The target is an HTH cro/C1-type domain-containing protein, possibly a single domain of it.

Target sequence: MTMSQTLTAGDPERARVMTMAVMRAAEKLGLSGKDLATILGVSEPTVSRMRKNEFRLEEGSKAFELGALFVRLFRSLDAITGGDSKVAHAWLRNENRALGGRPLDQIKTITGLTHGLAYLDSRRAPL

Starting minibinder sequence: SEEEVVEEIEETEEELAELEEEAEEDIDARQFRRIMRRIIRRLARLKRFLRRRGGTLSPEVLRRLRRMLRRLEDAMAQLVDKRFERLARRRQQQ

Computed backbone of the complex, before any changes:
């Protein structure tokens, strides 16, 4: 390819974009700093620093990988709900027997996050 | 009043029955959002009654209220499951 791959070429750029995407998704889903910290496996002070642009999810870290899964979950839910944040917000916070509880509580573990993503995303890889 | 809570439960039951009938067919994204928002509105109303009046409701009415909430939660989850399955089938057929 004659041009640089913008999102794959720079670690600082990928960290910045991932961090912004995670924070935007959390805002649209109405997550508390505590909820987001638990999902990403970071402290609440770290989430506060992310909000202030004083910390970034570094490519290669566990938090970056969890952030990528969380953003994918948000995008799948957004597609299913037709972009309706109120529907997405309610789905996260109401009991779901197929998931074994409230989806918001389920995605606080890596197993629950990947299960929720599979539940929402009809495609795991390009066909 | 307790009469207001009972009335809301009965109206919710009627509306949910109508919504479940509509959802038996394949529905598009607009219909999905419309049905979901109506379920969410009823959930919010009943949860508000539980918060504000739960301590003063008769045991019978409290049980009916909680049962109706569970039915609304189940309906929401089932509608999302159906939507997910439909979208998955469409992507597999591309």
């Amino acid at each position: 390819m004659t041009m640089s791959q913008t999102l794959t070429a720079g670690d600082p750029e990928r960290a910045r974009v991932m961090t912004m995407a995670v924070m935007r998704a959390a805002e649209k889903l109405g997550l508390s700093g505590k909820d987001l910290a638990t999902i990403l496996g970071v402290s609440e002070p770290t989430v506060s620093r992310m909000r202030k642009n004083e910390f970034r999810l570094e490519e290669g870290s566990k938090a970056f990988e969890l952030g990528a899964l969380f953003v994918r979950l948000f995008r799948s839910l957004d597609a299913i709900t037709g972009g309706d944040s109120k529907v997405a917000h309610a789905w996260l916070r109401n009991e779901n027997r197929a998931l074994g509880g409230r989806p918001l509580d389920q995605i606080k573990t890596i197993t629950g996050l990947t299960h929720g993503l599979a539940y929402l995303d009809s495609r795991r890889a390009p066909l | 009043s307790e009469e207001e809570v009972v009335e809301e439960i009965e109206e919710t039951e009627e509306e949910l029955a109508e919504l479940e009938e509509e959802a038996e067919e394949d529905i598009d994204a607009r219909q999905f959002r419309r049905i979901m928002r109506r379920i969410i509105r009823r959930l919010a109303r009943l949860k508000r009654f539980l918060r504000r009046r739960g301590g003063t409701l008769s045991p019978e009415v409290l049980r009916r209220l909680r049962r109706m909430l569970r039915r609304l939660e189940d309906a929401m989850a089932q509608l999302v499951d159906k939507r997910f399955e439909r979208l998955a089938r469409r992507r597999q057929q591309q």

All structures and binding effects described here are computational predictions, not experimental measurements.

## Variant 1: M76->L

The M76->L variant is predicted to associate with the target more readily than the starting design, and it becomes the incumbent, the best design so far. In the binder's third helix, methionine lies against target A90 and N94, whereas leucine contacts A90 and W91. Exchanging a polar loop neighbor for an aromatic ring plausibly gives the hydrophobic side chain a more suitable partner.

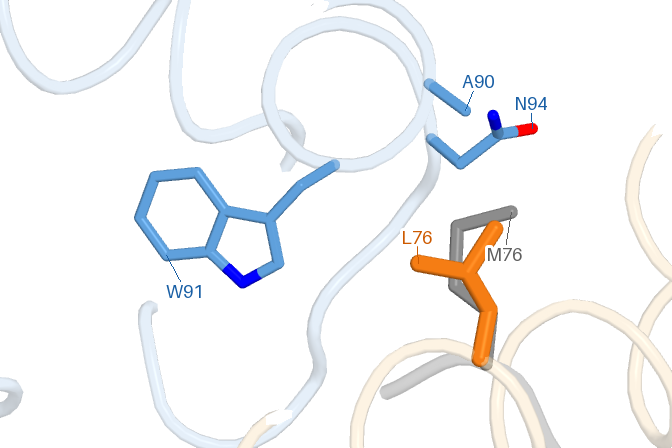
M76->L beside target A90, W91 and N94, with the old side chain in gray, the new one in orange and target residues in blue. Here and below, any dashes link polar atoms that lie close in one sampled model; the text goes by what most predictions agree on, which may be fewer bonds.

## Variant 2: R83->M

If R83->M is made, predicted binding is much poorer than the incumbent's. Both side chains rest against target I80 from the third helix, but binder L76 loses target W91 and binder A88 loses target R124. These distant losses suggest that replacing the charged arginine alters how the whole helix sits.

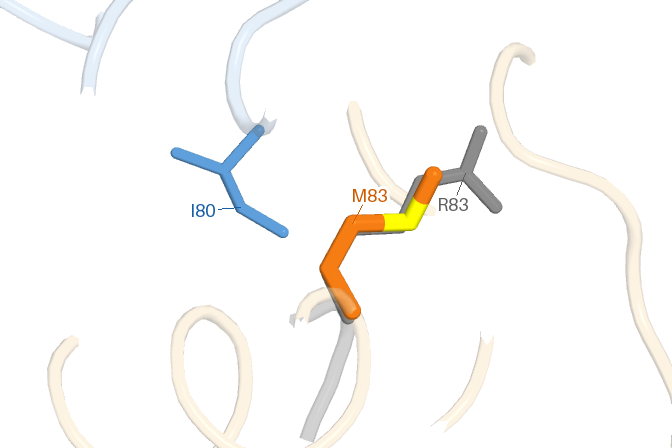
R83->M beside target I80.

## Variant 3: L76->W

If the binder takes on L76->W, its modelled engagement with the target is severely impaired. Leucine fits against target A90 and W91, but tryptophan yields no reliable model of the complex, so its contacts are unknown. Its two fused rings may be too large for the site.

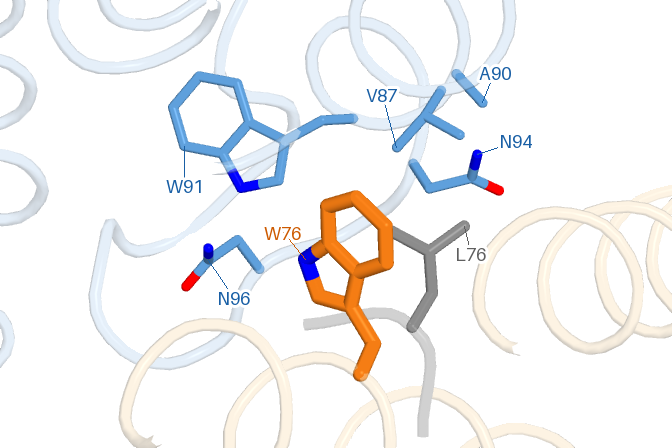
L76->W with target V87, A90, W91, N94 and N96.

## Variant 4: Q92->I

Introduced into the binder, Q92->I lowers the predicted affinity. Glutamine, near the end of the third helix, touches target P126, while isoleucine finds no consistent partner. Binder D81 also loses its packing and salt bridge with target R123, so the shorter, branched residue may loosen the hold on the target's C-terminal tail.

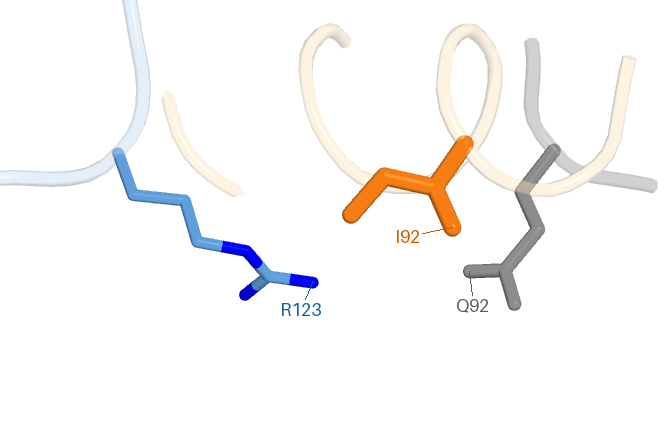
Q92->I near target R123, with the old binder overlaid on the new pose.

## Variant 5: R37->H

The R37->H variant is expected to associate more readily than the incumbent, and it takes over, retaining M76->L. In the second helix, arginine forms a salt bridge with target D84. Histidine hydrogen bonds to that aspartate instead and lies against both it and target K86. A compact, largely neutral ring may suit this mixed-charge patch because it keeps a polar bond without bringing a positive charge near the lysine.

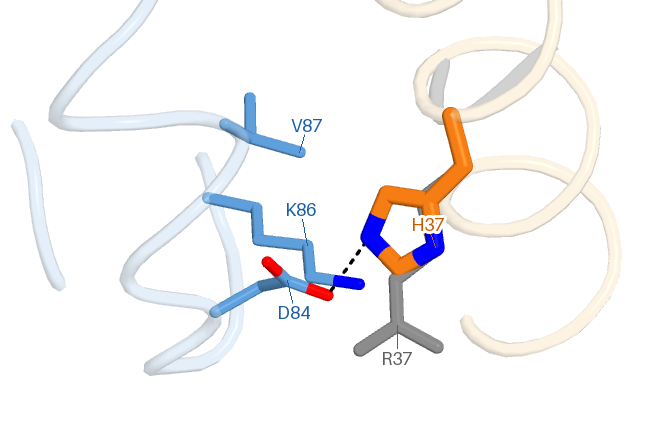
R37->H with target D84, K86 and V87.

## Variant 6: R33->K

With R33->K, binding is likely to be comparable to the incumbent's, and the change is not kept. Arginine, in the second helix, lies against target D84. Lysine preserves that contact and also touches target G82, hydrogen bonding to its backbone. Either long, positive side chain appears to suit this acidic loop.

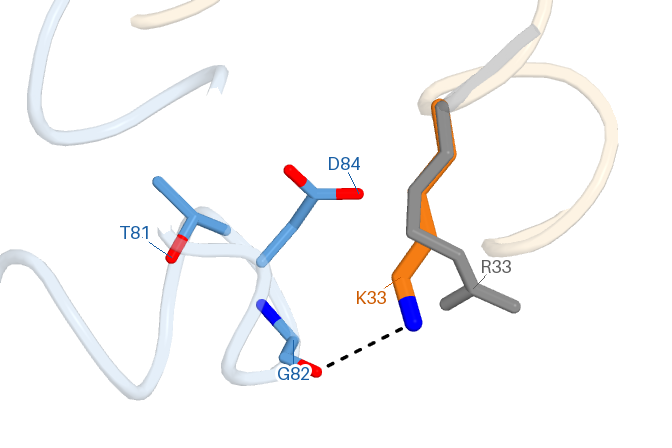
R33->K with target T81, G82 and D84.

## Variant 7: R33->D

If the binder takes on R33->D, its predicted engagement is greatly impaired. Position 33 leaves target D84 and forms a salt bridge with target K86. Binder H37 also stops packing against D84, and binder L76 shifts from target W91 to N94. Repulsion between the two aspartates may displace the binder, at a cost the new salt bridge does not repay.

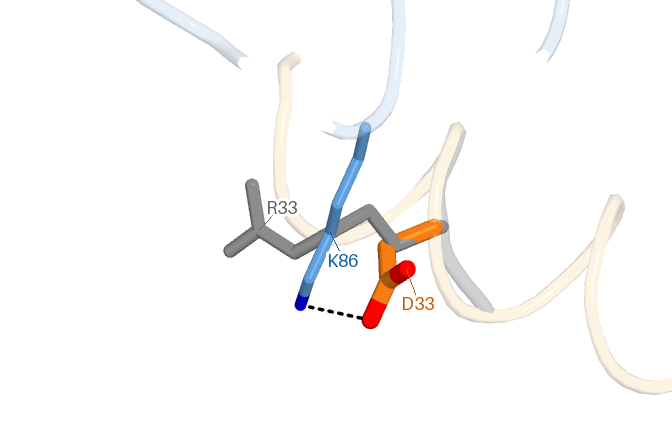
R33->D beside target K86, with the old binder overlaid on the new pose.

## Variant 8: E73->L

E73->L gives a predicted affinity far below the incumbent's. Glutamate, in the third helix, only grazes target loop residues N94 and E95. Leucine presses against N94, and binder L76 again trades target W91 for N94. A stubby, branched side chain here may draw the helix away from its hydrophobic seat.

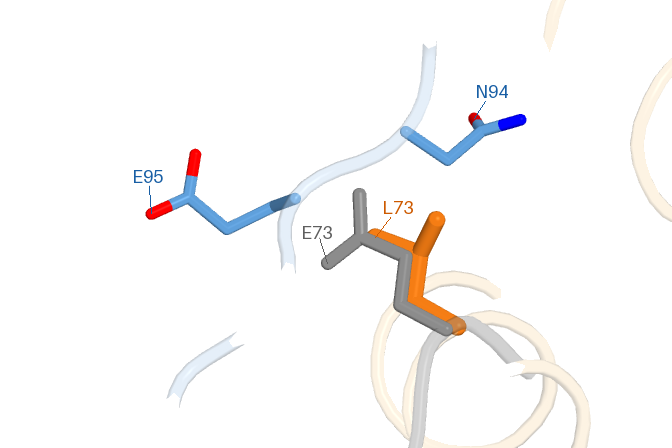
E73->L beside target N94 and E95.

## Variant 9: A77->I

The A77->I variant is predicted to associate far less readily than the incumbent. Alanine, also in the third helix, makes only marginal contact with target N96, whereas isoleucine packs against it. The added contact may amount to crowding of a polar loop, and isoleucine is also a poorer helix former than alanine.

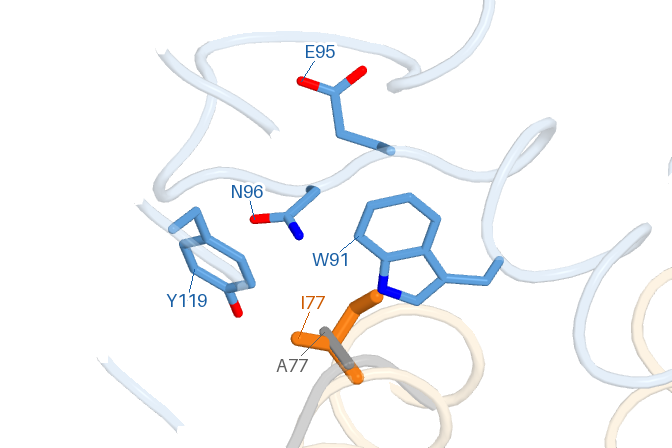
A77->I with target W91, E95, N96 and Y119.

## Variant 10: E73->M

If E73->M is made, binding is likely to be similar, and the incumbent stands. Methionine settles against both target N94 and E95, which glutamate only brushes. The negative charge thus seems dispensable. Set beside the leucine result, this suggests that reach and flexibility matter more than polarity here.

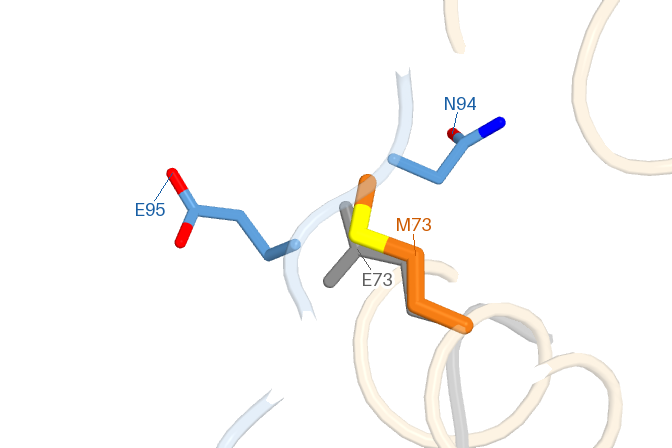
E73->M beside target N94 and E95.

## Variant 11: D81->E

With D81->E in the binder, engagement will likely be preserved, and the change is not adopted. Aspartate, in the third helix, hydrogen bonds to target Y119 and forms a salt bridge with target R123. The longer glutamate gives up the bridge but keeps the hydrogen bond and lies against the tyrosine, which appears to be enough.

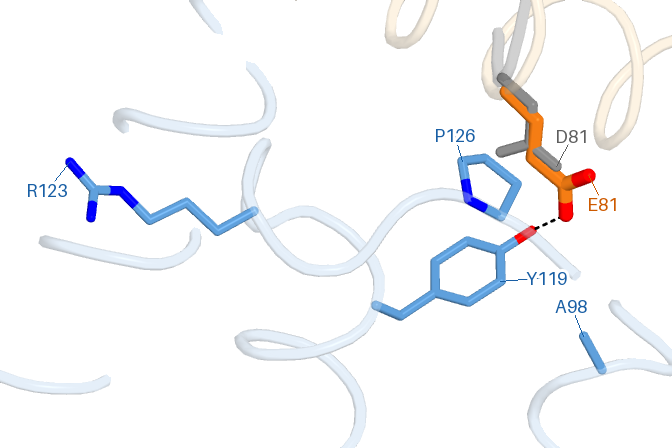
D81->E with target A98, Y119, R123 and P126.

## Variant 12: F32->E

Introduced into the binder, F32->E sharply reduces the computed affinity. From the second helix, phenylalanine lightly touches target I80, T81 and V87, while glutamate makes no lasting contact. Binder K47 gains a hydrogen bond to the backbone of target R93 and binder F84 gains contact with target Y119, but binder L76 loses target W91. The ring may shelter a largely nonpolar patch or support the binder's own fold, and a charged residue would do both poorly.

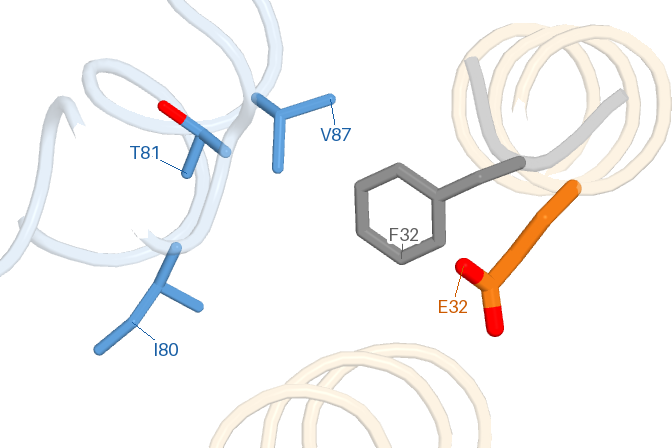
F32->E with target I80, T81 and V87.

## Variant 13: E73->G

The E73->G variant is predicted to associate much less readily than the incumbent. Glutamate's faint contacts with target N94 and E95 shrink to a faint one with E95, too small a difference to explain the result. Glycine's tendency to destabilize helices is a plausible cause.

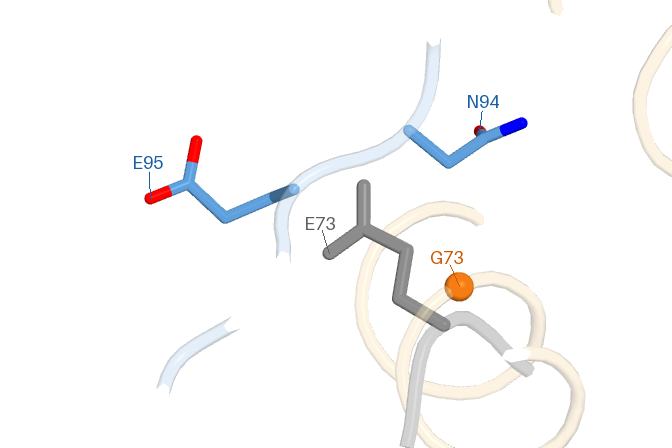
E73->G beside target N94 and E95.

## Variant 14: F84->A

If F84->A is made, binding is likely to be better, and this variant becomes the incumbent, retaining both earlier changes. Phenylalanine, in the third helix, contacts target I80, R123 and R124, while alanine keeps only I80. Binder D81 gives up its hydrogen bond to target Y119 and gains a salt bridge with target R124. Removing the ring may let the target's tail settle into a more favorable position.

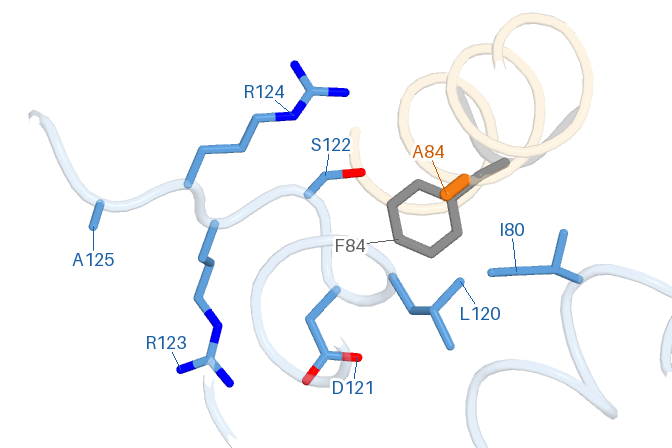
F84->A with target I80 and the stretch from L120 to A125.

## Variant 15: L76->F

If the binder takes on L76->F, its engagement is expected to be preserved, and leucine stays. Phenylalanine retains target A90 and W91 and adds N94. Binder E73 gains packing and a backbone hydrogen bond with N94, and binder D81 regains its hydrogen bond to target Y119, but binder K47 loses its own to N94. The site seems to accommodate a single ring, though with no net benefit.

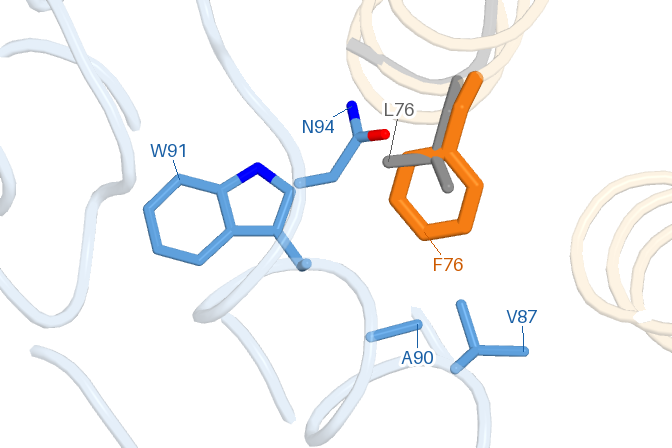
L76->F with target V87, A90, W91 and N94.

## Variant 16: D74->K

D74->K severely compromises the predicted affinity. Aspartate, in the third helix, forms a salt bridge with target R97. The lysine variant cannot be placed on the target with confidence, so its contacts are uncertain, but turning an attraction into a repulsion is a likely explanation.

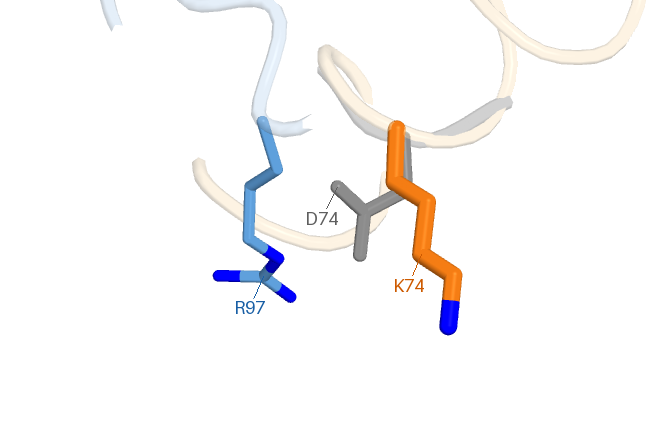
D74->K near target R97, with the variant overlaid on the earlier design's pose.

## Variant 17: D81->N

The D81->N variant is predicted to associate about as readily as the incumbent, which remains in place. Asparagine keeps aspartate's contact with target Y119 but lacks its salt bridge with target R124. As with glutamate, the tyrosine contact persists and the arginine pairing seems expendable, which cautions against crediting that bridge alone for the gain from F84->A.

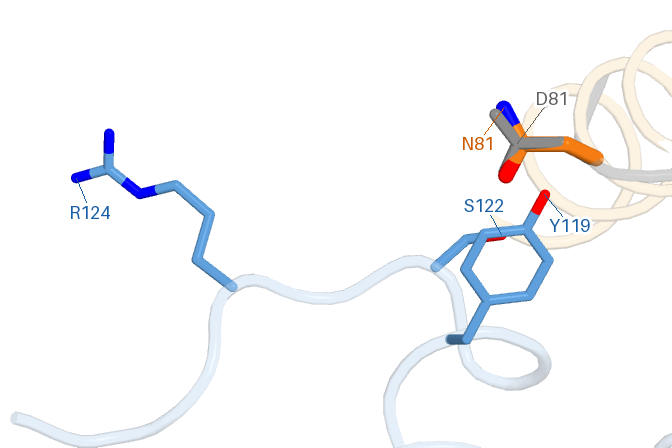
D81->N with target Y119, S122 and R124.

## What the target favors

The best design combines M76->L, R37->H and F84->A. It is predicted to bind far better than the starting design, and its interface is modelled with confidence.

Final minibinder sequence: SEEEVVEEIEETEEELAELEEEAEEDIDARQFRRIMHRIIRRLARLKRFLRRRGGTLSPEVLRRLRRMLRRLEDALAQLVDKRAERLARRRQQQ

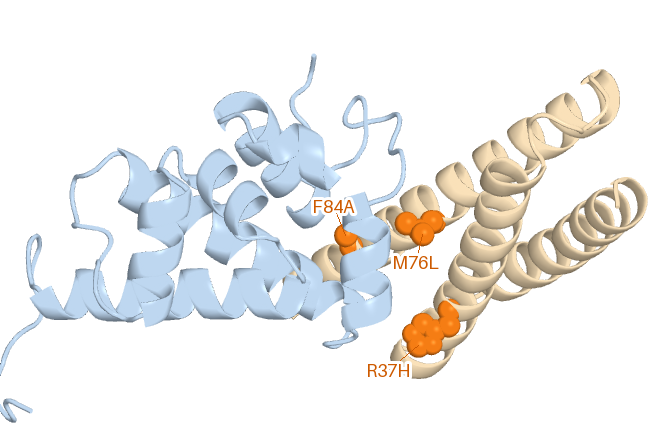
The final complex, with the target in pale blue, the binder in pale orange and side chains that differ from the start as orange spheres.

The predictions favor a hydrophobic center, with binder M36, I40, L76 and V80 covering target V87, A90 and W91. Binder position 76 does best with leucine or phenylalanine. Loss of its contact with W91 accompanies several of the largest setbacks, although it may be a symptom of a shifted pose. Nearby, the models prefer phenylalanine to glutamate at binder position 32 and alanine to the bulkier alternatives tried at 77 and 84.

Around this center, they favor arginine or lysine at binder position 33 and histidine at 37, both facing target D84, and aspartate at 74 opposite target R97. Binder position 73 suits a long, flexible glutamate or methionine, while 81 accepts aspartate, glutamate or asparagine against target Y119. Binder R83 and Q92 are preferred to the nonpolar replacements tried. The final model also has binder K47 hydrogen bonded to target N94 and binder E85 paired with target R124, and it places binder R70 close to the like-charged target R97, but none of these three binder positions is varied.

The predictions disfavor charge reversals at binder positions 33 and 74, tryptophan at 76, and leucine or glycine at 73. They also give no reason to add contacts for their own sake, since a better-suited side chain sometimes touches less of the target.